# Nanobody substitutions against a bacterial polymerase nucleotidyl transferase domain-containing protein

Target sequence: MANPLLDIPPDHLQIVRYILQKHVPQYEVWAFGSRVKGTTKKYSDLDLCVISDSPLDFSIVGAMADDFSDSDLPWKVDIVDWATTSESFRKIIEHNKVVVQQRQI

Starting nanobody, numbered sequentially along the chain: QVQLVESGGGLVQPGGSLRLSCAASGSTDRRWLMGWYRQAPGKQRELVAHIDYYGGTNYADSVKGRFTISRDNAKNTVYLQMNSLKPEDTAVYYCNEYSKRRIGGSYYLYEFVESWGQGTQVTVSS

Predicted structure:
């Protein structure tokens, strides 16, 4: 894909990136689904995949989900764990993704 | 858990039309992506069309303008209307679903579970 679009207002994207950096700074995170494929409705979920090597710690993800729920974002943020995602679904994610957080070394 | 049952296949002459149906059952939080794949003898299974929960569609280039995918969320059914059929559309057509499902007691972690139907034969021949 030459120029994939993430269909999120810039101020909302800043909120998303802040919360991701707060809770999972060590992970690369991809957006996928309708907001990347151009099939977005106004209140479509934001699907995020955390590019994990092993299953994510529930307490970290829970705290992150609480921050998303308490934020001014007008839609749900759903978290997907790469480590537990099937190979076939990984291909669907990879086909239409936007990197929203780079992995720190 | 999720069961997919295809119907509507058959024998049709070139230029004809068929409508495939796929009825989904089984527990899930959301039928996130539903679609059709096809496999002709000696060929790899290929995507025909997908439709997401919000109605967004994607088509293989070979079927654009001839095939239309739609879904009825109330009936848990996805349809493939196939018009202007060609002999090269001859294949077994498989219904496919990625079901969004909550992990355990979490309300924020999800997985996607892949399900396939058994297939329905479409034959386009004079």
């Amino acid at each position: 894909m030459a120029n994939p679009l993430l269909d999120i207002p810039p101020d909302h994207l800043q909120i998303v990136r802040y919360i991701l950096q707060k809770h999972v700074p060590q992970y690369e995170v991809w957006a996928f689904g309708s907001r990347v494929k151009g099939t977005t409705k106004k209140y479509s979920d934001l699907d995020l995949c955390v590019i994990s090597d092993s299953p994510l710690d529930f307490s970290i993800v829970g705290a992150m989900a609480d921050d998303f729920s308490d934020s001014d974002l007008p839609w749900k943020v759903d978290i997907v764990d790469w480590a537990t995602t099937s190979e076939s679904f990984r291909k669907i994610i990879e086909h239409n993704k936007v990197v929203v957080q780079q992995r720190q070394i | 858990q999720v069961q997919l049952v295809e119907s509507g296949g058959g024998l049709v002459q070139p230029g004809g039309s068929l409508r495939l149906s796929c009825a989904a059952s089984g527990s899930t939080d959301r039928r996130w992506l539903m679609g059709w794949y096809r496999q002709a003898p000696g060929k790899q299974r290929e995507l025909v069309a997908h439709i997401d929960y919000y109605g967004g569609t994607n088509y293989a280039d070979s079927v654009k303008g001839r095939f239309t995918i739609s879904r009825d969320n109330a009936k848990n059914t996805v349809y493939l209307q196939m018009n202007s059929l060609k002999p090269e559309d001859t294949a077994v057509y498989y219904c496919n679903e990625y079901s969004k499902r909550r992990i355990g007691g979490s309300y924020y972690l999800y997985e996607f579970v892949e399900s396939w139907g058994q297939g329905t034969q479409v034959t386009v021949s004079s």

All structures and binding outcomes here were computed rather than measured.

## Y98→L

Binder Y98, in CDR3, rested against the target's helical residues F89 and I92. The binder with Y98→L was predicted to underperform its parent, the starting design, by a wide margin. It had no reliable pose, suggesting that leucine could not replace the broad ring on this hydrophobic patch.

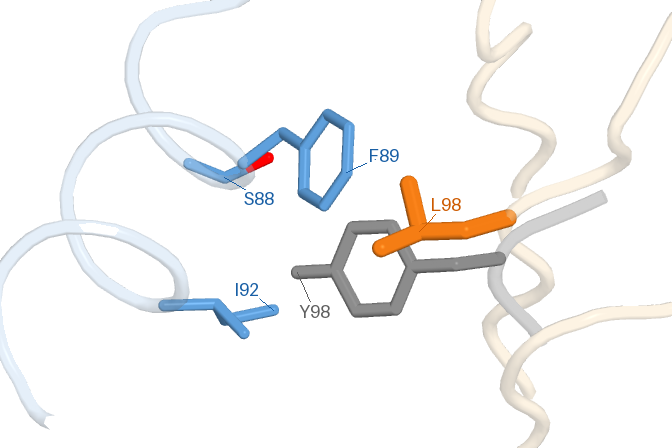
Y98→L beside target S88, F89 and I92, with the old side chain gray, the new one orange and target residues blue. Here and below, any dashes link polar atoms that lie close in one sampled model; the text goes by what most predictions agree on, which may be fewer bonds.

## Y107→R/Y110→W

In CDR3, Y107 hydrogen-bonded to target D66. Y110 hydrogen-bonded to target K76, lay against D78 and paired backbones with I79. I'd call Y107→R/Y110→W neutral for predicted binding, and the parent stayed. R107 formed a salt bridge with D66, while W110 hydrogen-bonded to D78 instead of K76 and kept the backbone pairing. Their separate effects could not be resolved.

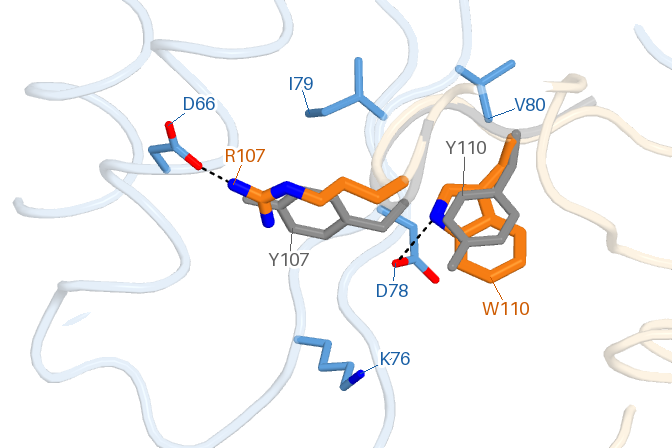
Y107→R/Y110→W with target D66, K76, D78, I79 and V80.

## L109→I/F112→I

CDR3's L109 touched target F58, V61 and I79, and F112 touched target F32, V80 and F89. Given L109→I/F112→I, predicted binding dropped, and the pair was discarded. I109 lost I79, I112 lost F32, and binder Y110 lost its backbone bond to I79. Despite small gains elsewhere, one or both isoleucines probably fitted this hydrophobic surface less well.

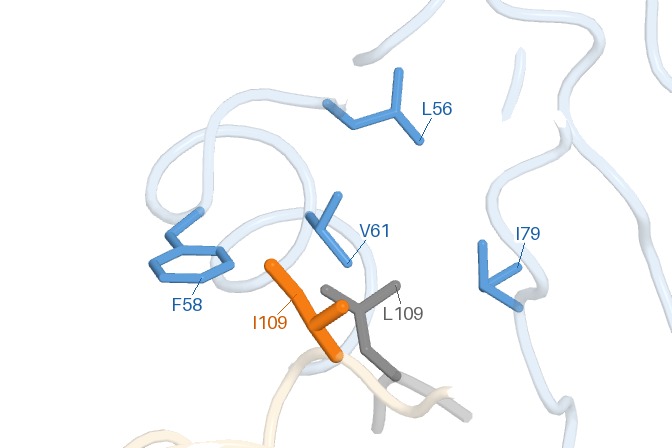
L109→I with target L56, F58, V61 and I79.

## T57→N

T57, in CDR2, only grazed target T39. Carrying T57→N, the binder was expected to attach about as firmly as the parent, which was retained. N57 made no persistent contact, consistent with a peripheral position.

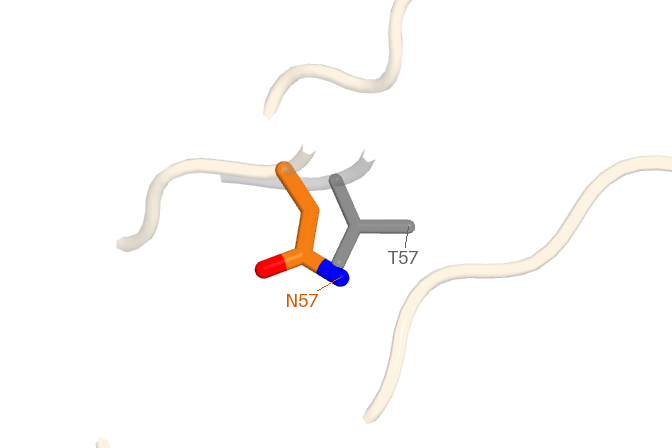
T57→N, with no target residue near enough to draw.

## K100→H

CDR3's K100 formed salt bridges with target D45, D47 and D78. K100→H was likely a major setback for predicted binding and was dropped. No dependable pose emerged. Histidine is shorter and mostly uncharged at neutral pH, so it presumably left the acidic cluster without a counter-charge.

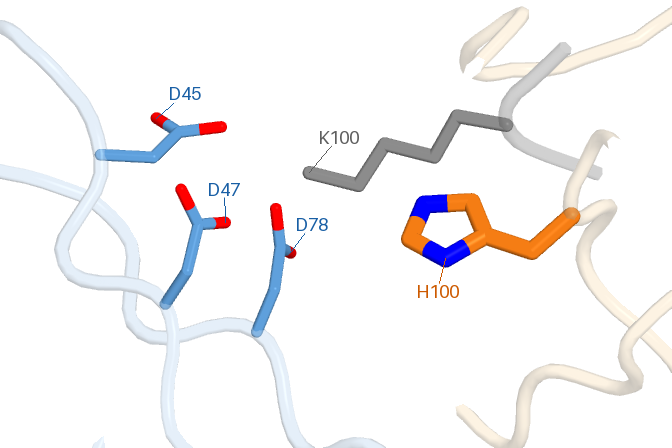
K100→H with target D45, D47 and D78.

## E111→V

E111, in CDR3, had no lasting target contact. The modelled grip of the E111→V variant neither tightened nor loosened appreciably, so the parent stood. Valine also stayed clear of the target, which may explain why removing the charge mattered little.

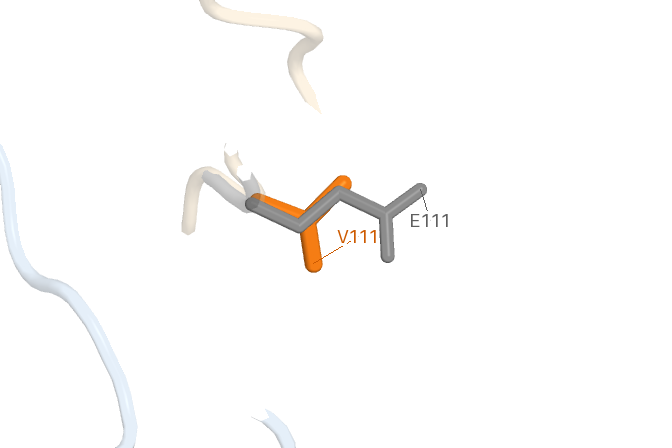
E111→V, with no target residue within drawing range.

## Y54→A/K100→F

CDR2's Y54 lay against target K41 and S44 and hydrogen-bonded to the D45 backbone, while binder K100 engaged the aspartate cluster. The binder with Y54→A/K100→F fell far short of the parent in predicted binding and was set aside. Its pose was uncertain. Replacing K100 alone had already been costly, so Y54's contribution remained unknown.

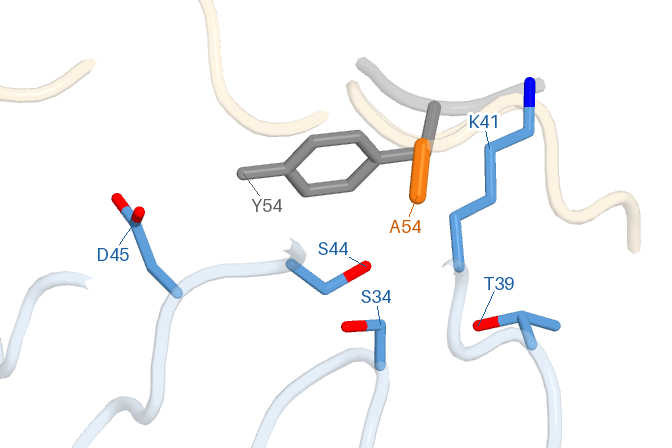
Y54→A with target S34, T39, K41, S44 and D45.

## L109→F/Y110→N

Binder L109 sat on target F58, V61 and I79, while Y110 engaged K76, D78 and the I79 backbone. I'd call L109→F/Y110→N roughly even for predicted binding, leaving the parent in place. F109 touched V61 and A65, and N110 hydrogen-bonded to D78 but lost the backbone pairing. Several other contacts shifted, suggesting that the loop could settle into a comparable alternative fit.

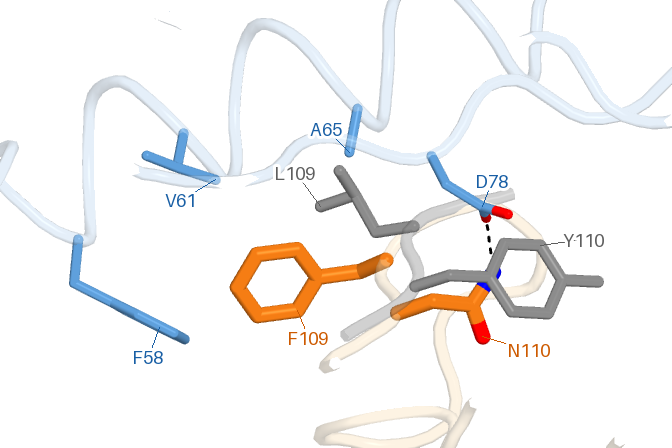
L109→F/Y110→N with target F58, V61, A65 and D78, the old binder overlaid on the new pose.

## Y98→R/K100→I

Binder Y98 covered target F89 and I92, and K100 paired with the aspartates. With Y98→R/K100→I, computed binding dropped steeply, and neither substitution was kept. The candidate had no trustworthy pose. Placing charge against a hydrophobic patch and hydrocarbon against acids plausibly mismatched both sites.

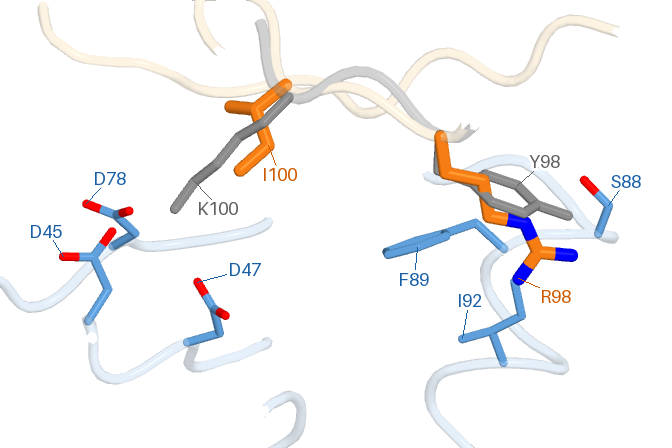
Y98→R/K100→I overlaid on the parent's pose, with target D45, D47, D78, S88, F89 and I92.

## R30→Y

R30, in CDR1, made a salt bridge with target D45. Carrying R30→Y, the binder was predicted to attach less firmly, so arginine stayed. Y30 only brushed D45, and binder Y110 lost its hydrogen bond to K76. The acidic cluster apparently benefited from positive charge here too.

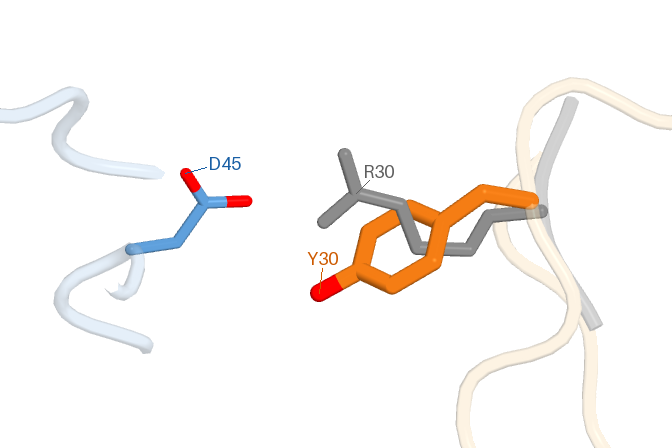
R30→Y beside target D45.

## G56→S/Y108→G

CDR2's G56 scarcely reached target T39. CDR3's Y108 packed against target V61, G62 and A65, hydrogen-bonded to the F58 backbone and paired backbones with I79. G56→S/Y108→G was likely an improvement in predicted binding and became the parent.

S56 now rested on T39, and G108 kept only the backbone pairing. The hydrogen bonds from binder D52 to T39 and from Y110 to K76 disappeared. These contacts did not readily explain the gain, and neither substitution could be credited alone.

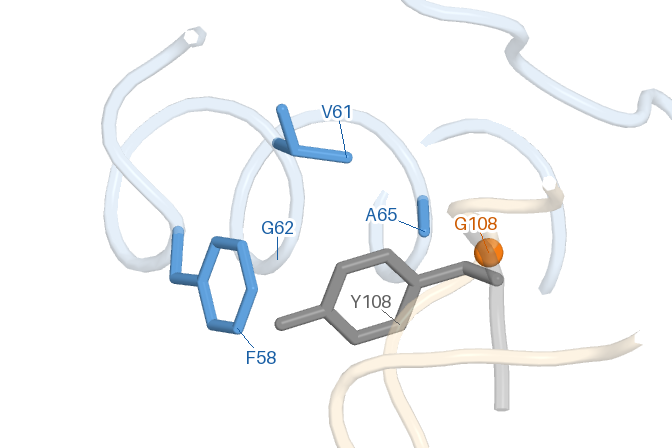
Y108→G with target F58, V61, G62 and A65.

## Y107→R

In the new parent, Y107 leaned on target G62. The modelled grip of the Y107→R variant tightened, and it became the parent in turn. R107 kept that contact, hydrogen-bonded to the G62 backbone and formed a salt bridge with D66. Binder I103 and S106 also settled onto target F58.

Arginine's reach and charge probably suited this helix. The same salt bridge had brought no net gain alongside Y110→W in the starting design, so the benefit may depend on neighboring residues.

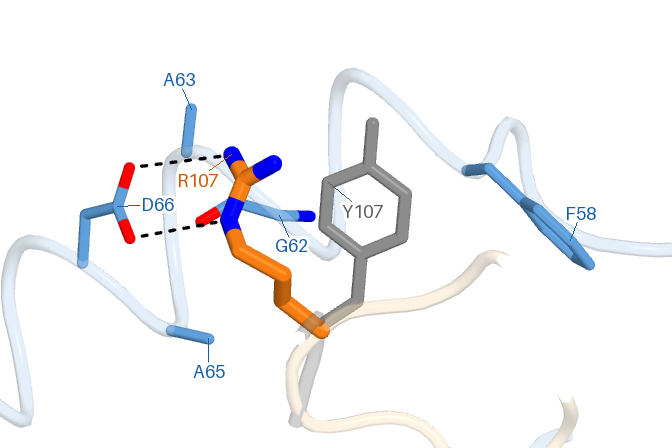
Y107→R with target F58, G62, A63, A65 and D66.

## G108→W

Binder G108 met the target only through backbone pairing with I79. The binder with G108→W was predicted to underperform the parent badly and was not kept. W108 touched G62 and A65, but the pairing vanished, as did R107's salt bridge and binder W32's contact with I92. The bulky indole probably pushed the loop out of position.

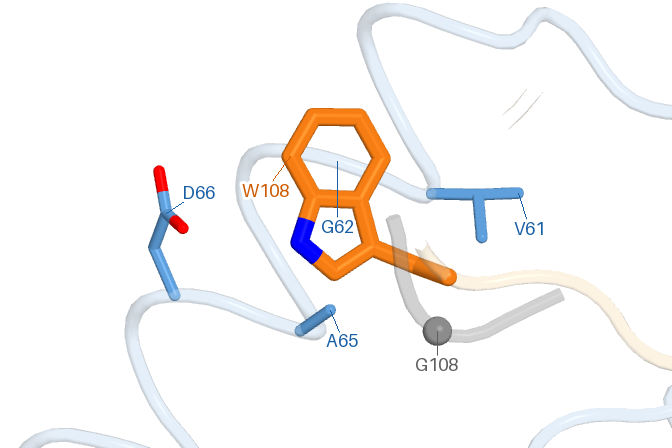
G108→W with target V61, G62, A65 and D66.

## R107→T

Binder R107 engaged target G62 and D66. I'd call R107→T a loser for predicted binding, and arginine remained. T107 merely skimmed the helix, while binder I103 and S106 left F58 and W32 left I92. A short, neutral side chain apparently could not anchor this part of the loop.

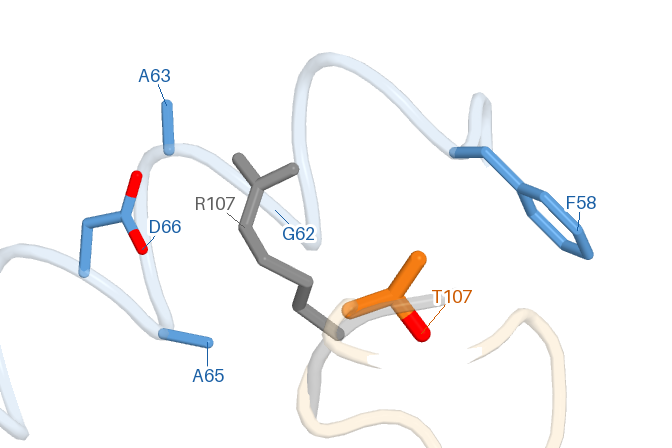
R107→T with target F58, G62, A63, A65 and D66.

## G108→L

Binder G108 offered only its backbone to target I79. Given G108→L, predicted binding stayed about level, and glycine was retained. L108 preserved the pairing and nestled among target V61, M64, A65, F68, V77 and I79, while binder S106 lost F58. Together with the tryptophan result, this suggested that keeping the loop in place mattered more than adding packing.

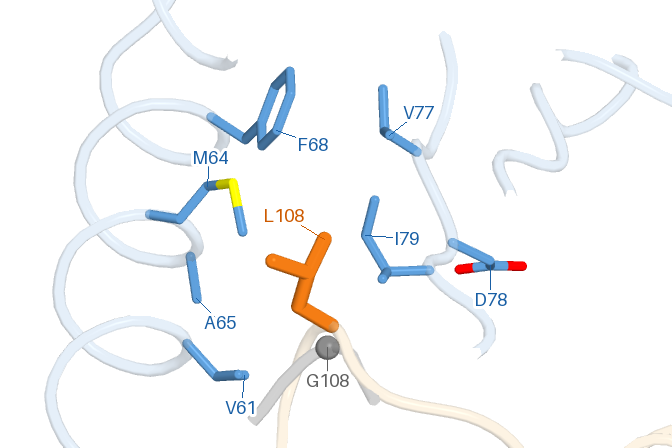
G108→L with target V61, M64, A65, F68, V77, D78 and I79.

## E114→R

CDR3's E114 hydrogen-bonded to target S88. E114→R was likely a severe setback for predicted binding and was rejected. The candidate could not be placed with confidence. A longer, oppositely charged side chain may have disrupted the contact at this helix, though one hydrogen bond hardly explained so large a loss.

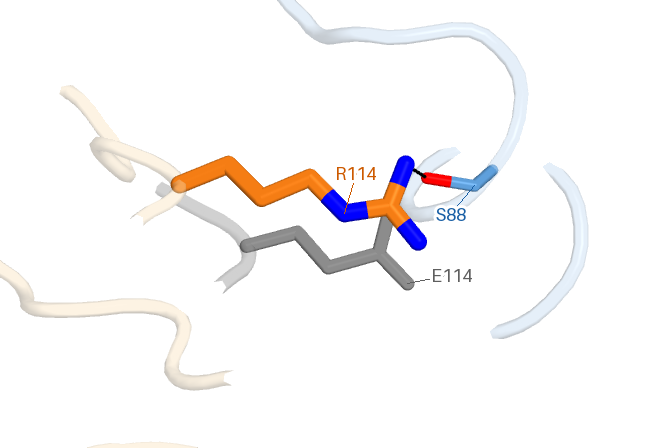
E114→R beside target S88.

## The resulting design

The best design carried G56→S/Y107→R/Y108→G. It was predicted to bind far better than the starting nanobody, with a confidently modelled interface.

Final sequence: QVQLVESGGGLVQPGGSLRLSCAASGSTDRRWLMGWYRQAPGKQRELVAHIDYYGSTNYADSVKGRFTISRDNAKNTVYLQMNSLKPEDTAVYYCNEYSKRRIGGSRGLYEFVESWGQGTQVTVSS

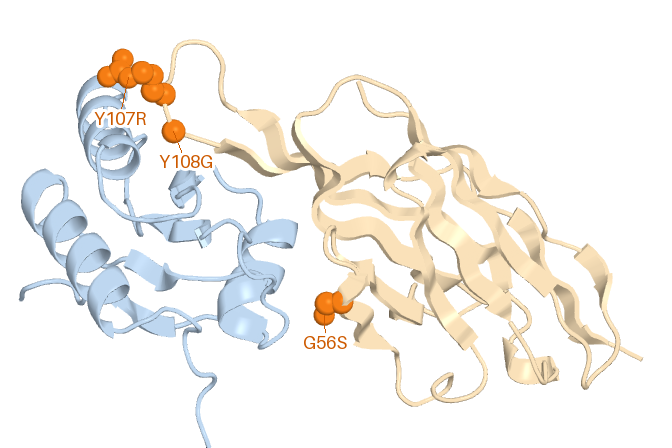
The final complex, with the target pale blue, the binder pale orange and side chains differing from the start as orange spheres.

## What the target wants

The predictions favored positive charge against target D45, D47 and D78, supplied chiefly by binder K100 and supported by R30. They favored an aromatic ring at binder 98 over target F89 and I92, and retaining glutamate at 114 beside S88. Binder W32 and F112 covered target F32 and F89, and Y54 lined the K41–D45 loop, though none was tested alone.

Along the target's F58–D66 helix, the predictions favored arginine at binder 107 in the S56/G108 background. Position 108 accepted glycine or leucine, both with backbone pairing to target I79. Position 109 carried hydrophobic packing, while 110, 57 and 111 appeared more tolerant.

The changes to avoid were removing the charge at 30 or 100, reversing it at 114, leucine at 98, threonine at 107, tryptophan at 108, and isoleucine at both 109 and 112.